# Changes to an antibody Fv against a beta/gamma crystallin

The target is a beta/gamma crystallin from Burkholderiaceae, and the binder is an antibody Fv. Every structure and binding outcome here is a computational prediction, and none comes from an assay.

Target sequence: MIRRALAIIALALAQQAYAKPLAIPNDDSAADKAIAITTQYQLTHDNVECLQFDTFDKGTFYVVRVREIRPKACGGAPDVSPTLFFLKIRKSYGRTLMSADGDGSRYVLPKRVTKSD

Starting design: VH: DVQLQESGPSLVKPSQTLSLTCSVTGDSLTYSLWSWIRKFPGNRLEYMGYVTYSGGTYYNPSLKSRISITRDTSKNQYYLDLNSVTTEDTATYYCANLNRGYWGQGTLVTVSA VL: DIVLTQSPATLSVTPGNSVSLSCRASQSINIDLHWYQQKSHESPRLLIKFTSQLASGIPSRFSGSGSGTDFTLSINSVETEDFGMYFCQQDNTNLYTFGGGTKLEIK

Binder residues carry H: for the heavy chain or L: for the light chain, and target residues have no prefix. Numbering runs sequentially along each chain rather than following an antibody scheme.

In the starting model, CDR-H1 and CDR-H2 cover target I35, V48, E49, I69 and P71, while CDR-H3 reaches D28. The light chain surrounds F56, forms salt bridges with D27, R65 and R67, and sets CDR-L3 against the loop holding P78 and D79. Each mutant is compared with the parent sequence, the best design so far, from which it is made.

## 1. L:T93K

L:T93 in CDR-L3 rests against target D79. Changing it to lysine is predicted to improve binding, and this mutant becomes the parent sequence. The lysine only grazes D79, so direct contacts do not explain the gain. Longer-range attraction to the aspartate may contribute.

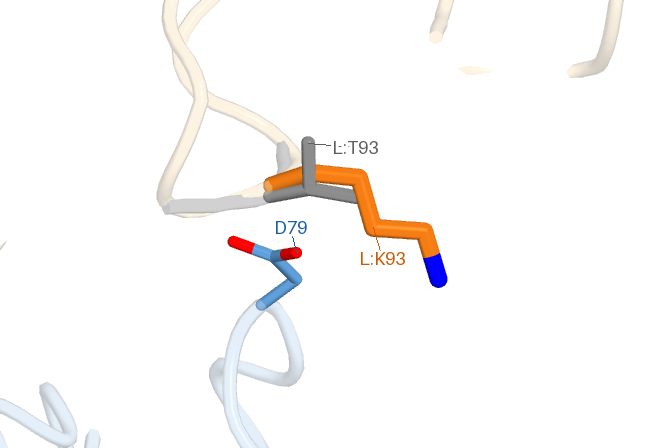
L:T93K near target D79, with the old side chain in gray, the new one in orange and the target in blue. The close-ups each come from a single predicted structure, whose polar contacts are dashed; some don't hold up in repeat predictions, and the text doesn't count them.

## 2. H:Y31L

Leucine replaces the CDR-H1 tyrosine that lies on target I35 and V48. Computed binding stays about the same, and the change is not kept. Leucine reaches the same residues, suggesting that this hydrophobic patch does not need an aromatic ring.

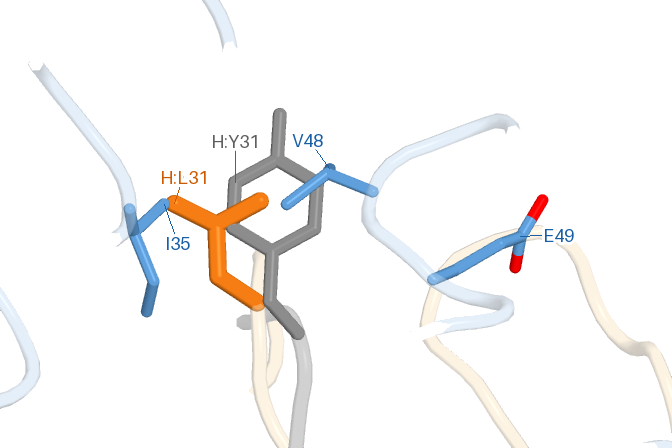
H:Y31L with target I35, V48 and E49.

## 3. L:I31F/L:K93G

L:I31 in CDR-L1 sits against target F56, and L:K93 skims D79. With phenylalanine and glycine in their places, computed binding goes down, so the parent sequence stands. L:F31 touches F56 and R65, L:G93 only brushes D79 and S81, and H:T52 loses its hydrogen bond to E49. The bulkier ring, the lost charge or a looser loop could each be responsible.

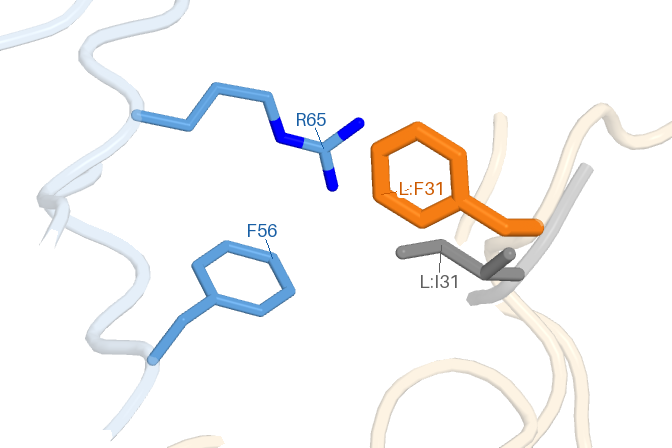
L:I31F with target F56 and R65.

## 4. H:Y50H

H:Y50 in CDR-H2 leans on target P71. Histidine here makes little difference to predicted binding and is set aside. It has no stable target contact, and the backbone hydrogen bond between H:T57 and K72 also disappears. Both interactions seem dispensable in this setting.

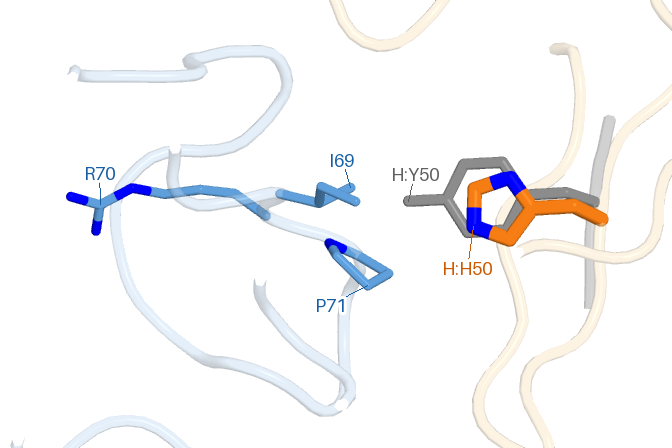
H:Y50H with target I69, R70 and P71.

## 5. H:Y53K/L:N94S

H:Y53 in CDR-H2 lightly touches target E49, and L:N94 in CDR-L3 has glancing contact with I69, R70, D79 and S81. The double mutant is expected to bind much like the parent sequence, which is retained. H:K53 hydrogen-bonds to E49 through its backbone, while L:S94 bonds to the P78 backbone and rests on D79. These new contacts bring no clear benefit.

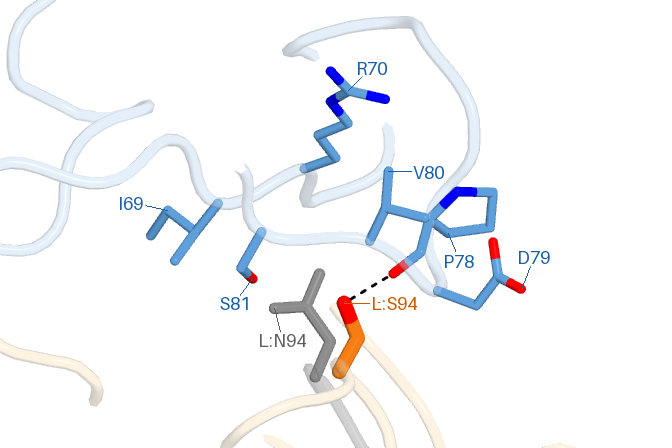
L:N94S with target I69, R70 and the loop from P78 to S81.

## 6. H:T57Y

The backbone of H:T57 in CDR-H2 hydrogen-bonds to that of target K72. Tyrosine leaves computed binding about level and is not adopted. The backbone bond survives and the ring now lies along K72, a contact that apparently adds little.

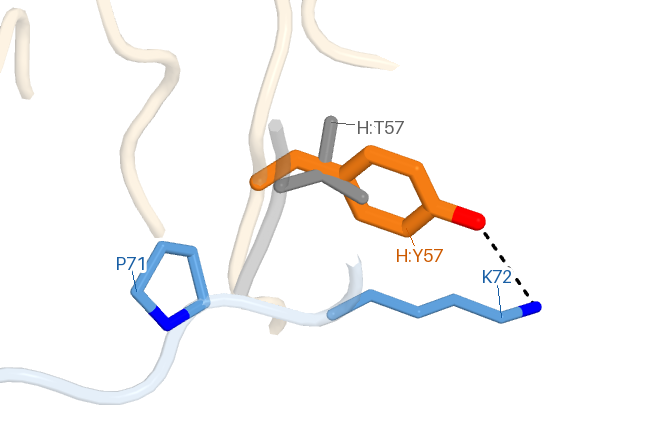
H:T57Y with target P71 and K72.

## 7. H:Y31N

The tyrosine over target I35 and V48 now becomes a small, polar asparagine. Predicted binding is essentially unchanged, and tyrosine stays. H:N31 keeps the contact with I35 but not V48, and H:S54 loses its backbone hydrogen bond to E49. Together with the leucine result, this suggests a tolerant position.

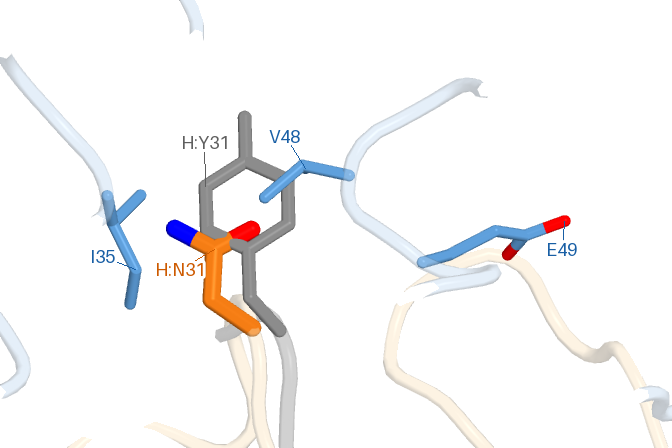
H:Y31N with target I35, V48 and E49.

## 8. L:L95H

L:L95 in CDR-L3 only just reaches target D79. The histidine mutant is predicted to bind about equally well and is not carried forward. Histidine finds no steady partner on the target. Nearby, L:N94 settles against P78 and L:Y96 loses its hydrogen bond to Q52, effects that may offset each other.

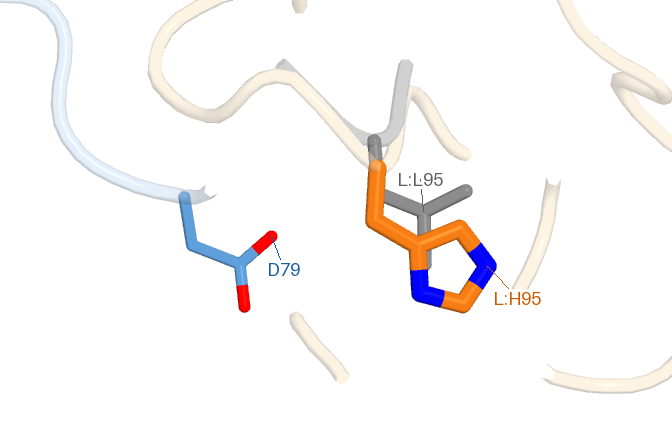
L:L95H with target D79.

## 9. H:T52I/L:N94Q

H:T52 in CDR-H2 hydrogen-bonds to target E49, while L:N94 sits loosely among I69, R70, D79 and S81. This mutant is expected to be a stronger binder, and both changes enter the parent sequence.

H:I52 trades the hydrogen bond for close contact with E49 and P71. L:Q94 hydrogen-bonds to the backbones of R70 and P78, although the bond from L:Y96 to Q52 is lost. Isoleucine plausibly suits the nonpolar proline ring, and glutamine's extra length may bring the target backbone within reach. Neither change is tested alone, so the credit cannot be divided.

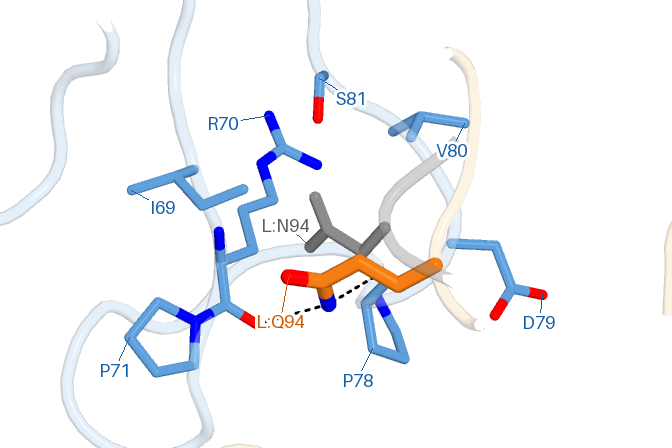
L:N94Q with target residues including R70, P78 and D79.

## 10. H:L33Y

H:L33 in CDR-H1 lies against target I69. With tyrosine here, computed binding goes up, and the change is kept. The ring preserves the I69 contact, and H:N99 in CDR-H3 gains a hydrogen bond to D54. L:Q94 gains contact with D79 and gives up its bond to P78. The larger side chain may fill the space better and help neighboring loops settle.

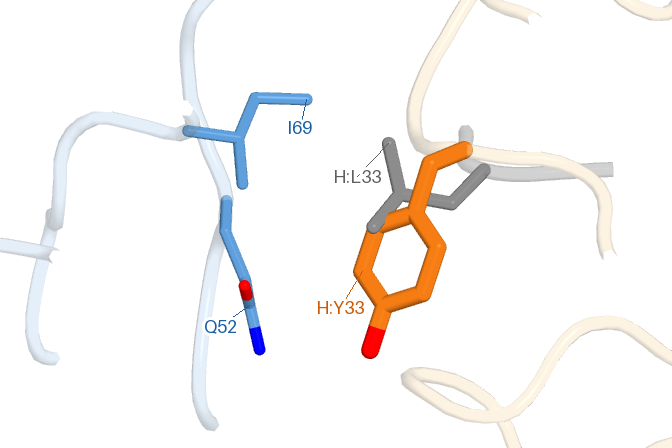
H:L33Y with target Q52 and I69.

## 11. L:D32Y

L:D32 in CDR-L1 forms salt bridges with target R65 and R67. Tyrosine is predicted to impair binding, so aspartate remains. The new side chain lies against both arginines and hydrogen-bonds to R65, but carries no charge to balance them, which is the likely cost. Elsewhere, H:Y53 meets E49, and L:Q94 exchanges its hold on D79 for a bond to P78.

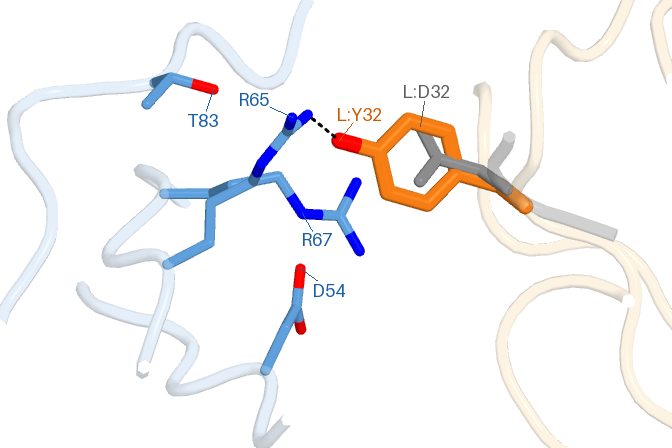
L:D32Y with target D54, R65, R67 and T83.

## 12. H:G56N

H:G56 in CDR-H2 makes marginal contact with target P71 and A73. Computed binding holds steady with asparagine, and glycine is retained. The added side chain sits against both residues, but L:Q94 loses its close fit with D79, perhaps cancelling any gain.

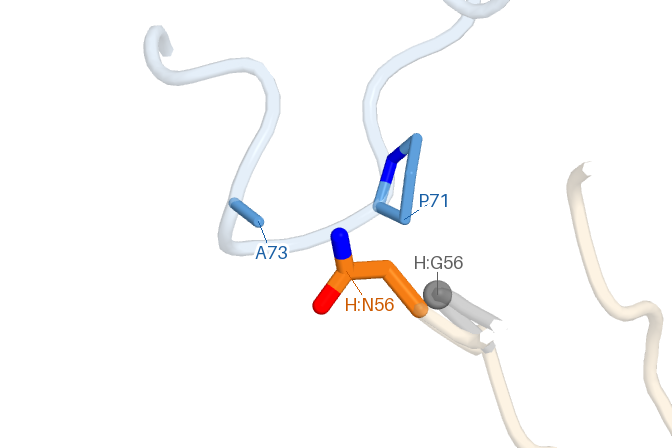
H:G56N with target P71 and A73.

## 13. H:Y33E/H:Y50V

The tyrosines covering target I69 and P71 become glutamate and valine, respectively. The result is expected to be a far weaker binder and is discarded. The Fv shifts on the target: H:E33 hydrogen-bonds to Q52 but lies near the negative D54, and H:V50 has no lasting contact. Interactions with V48 and E49 are lost, and H:D27 comes close to target D27 and D28.

Charge repulsion and lost aromatic bulk are plausible causes. The tolerance of H:Y50H points toward H:Y33E, but valine is not histidine, and neither change is isolated.

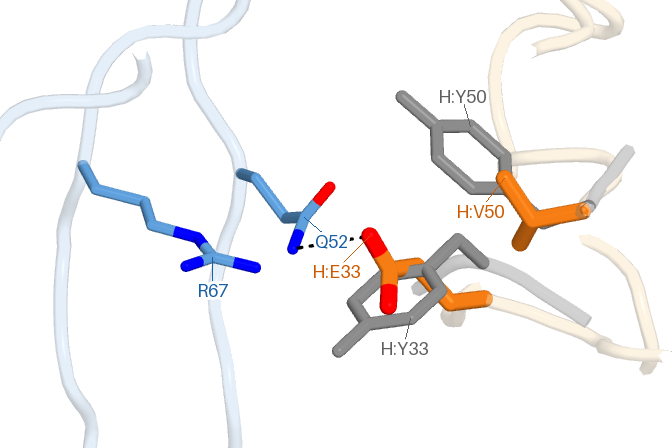
H:Y33E/H:Y50V with target Q52 and R67, with the old binder laid onto the new pose.

## 14. H:S32M

H:S32 in CDR-H1 just brushes target L51. Methionine has no clear effect on predicted binding and is not kept. Its longer side chain reaches F53, but that hydrophobic contact seems to be worth little.

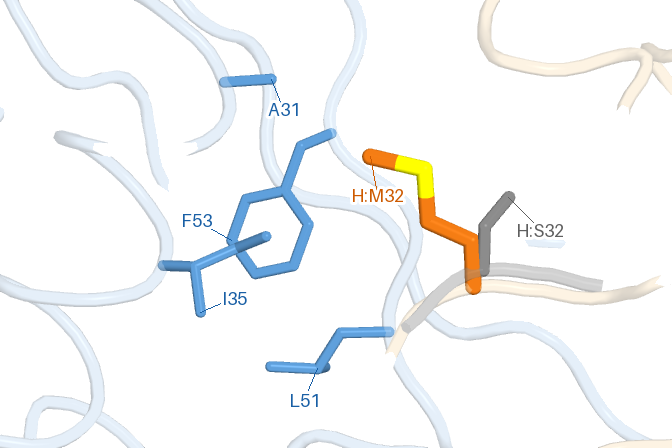
H:S32M with target A31, I35, L51 and F53.

## 15. H:Y58L

H:Y58 in CDR-H2 sits at the fringe of target P71 and D79. The leucine mutant roughly matches the parent sequence in computed binding and does not replace it. Leucine makes no consistent target contact, and L:Q94 trades its fit against D79 for a bond to P78. The tyrosine probably contributes little to the interface.

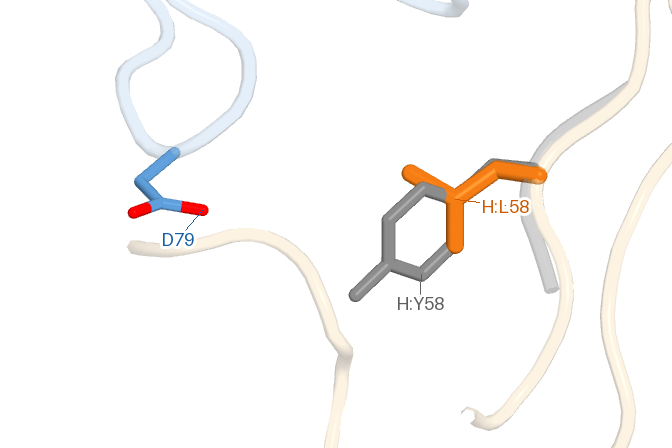
H:Y58L with target D79.

## 16. L:Q53R

L:Q53 in CDR-L2 rests on target F56 and hydrogen-bonds to the D57 backbone. Computed binding goes down with arginine, so glutamine stays. L:R53 forms a salt bridge with D27 and hydrogen bonds with T55, while framework residue L:K49 loses its own bonds to those side chains. L:Q94 also exchanges its backbone bond with D79 for a bond to P78. Arginine appears to displace an existing partner while abandoning glutamine's contacts.

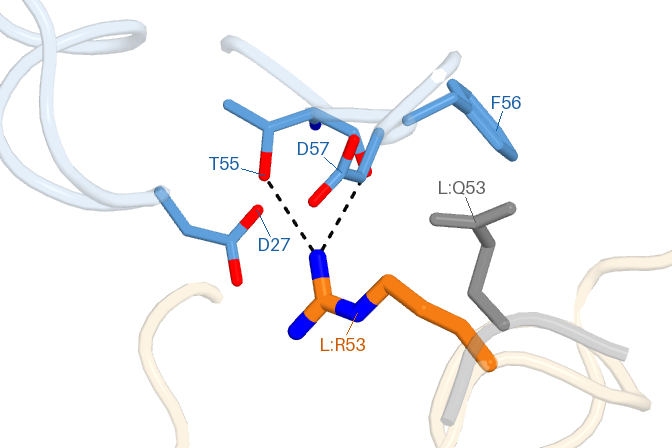
L:Q53R with target D27, T55, F56 and D57.

## The final design

The best design carries H:L33Y/H:T52I/L:T93K/L:N94Q and is expected to be a far stronger binder than the starting design. Its interface is predicted with confidence.

Final sequence: VH: DVQLQESGPSLVKPSQTLSLTCSVTGDSLTYSYWSWIRKFPGNRLEYMGYVIYSGGTYYNPSLKSRISITRDTSKNQYYLDLNSVTTEDTATYYCANLNRGYWGQGTLVTVSA VL: DIVLTQSPATLSVTPGNSVSLSCRASQSINIDLHWYQQKSHESPRLLIKFTSQLASGIPSRFSGSGSGTDFTLSINSVETEDFGMYFCQQDNKQLYTFGGGTKLEIK

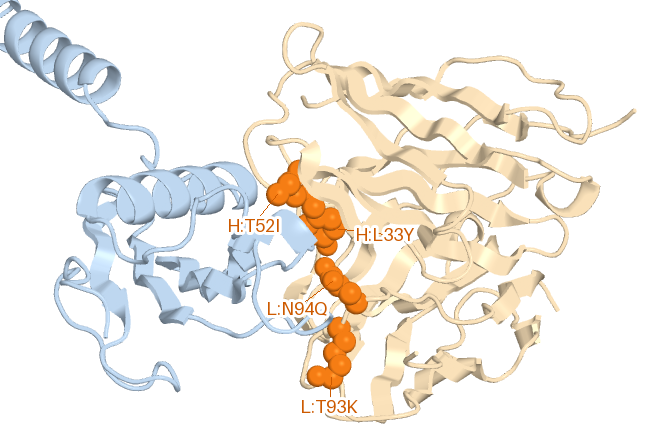
The final complex, with the target in pale blue, the binder in pale orange and the side chains that differ from the start as orange spheres.

## What this target wants from a binder

On the heavy chain, the predictions favor tyrosine at H:33 against target I69. They also favor the combination of a hydrophobic isoleucine at H:52, over E49 and P71, with glutamine at L:94 beside the D79 loop. In the final model, H:S54 bonds to E49, H:N99 to F53 and D54, H:R100 to D32 and H:Y102 to D28, though none of these binder positions is varied.

On the light chain, the predictions favor complementary charges: aspartate at L:32 facing R65 and R67, and lysine at L:93 near D79. L:D91 also pairs with R67, and L:K49 with D27. Target F56 is held by the nonpolar L:I31 and L:F50 together with a neutral glutamine at L:53.

The predictions disfavor replacing L:D32 with tyrosine, putting an arginine at L:53 beside L:K49, and the pair L:I31F/L:K93G. Most costly is an acid at H:33 combined with valine at H:50. The single changes tried at H:31, H:32, H:50, H:56, H:57, H:58 and L:95 hardly move computed binding, even when they add a contact.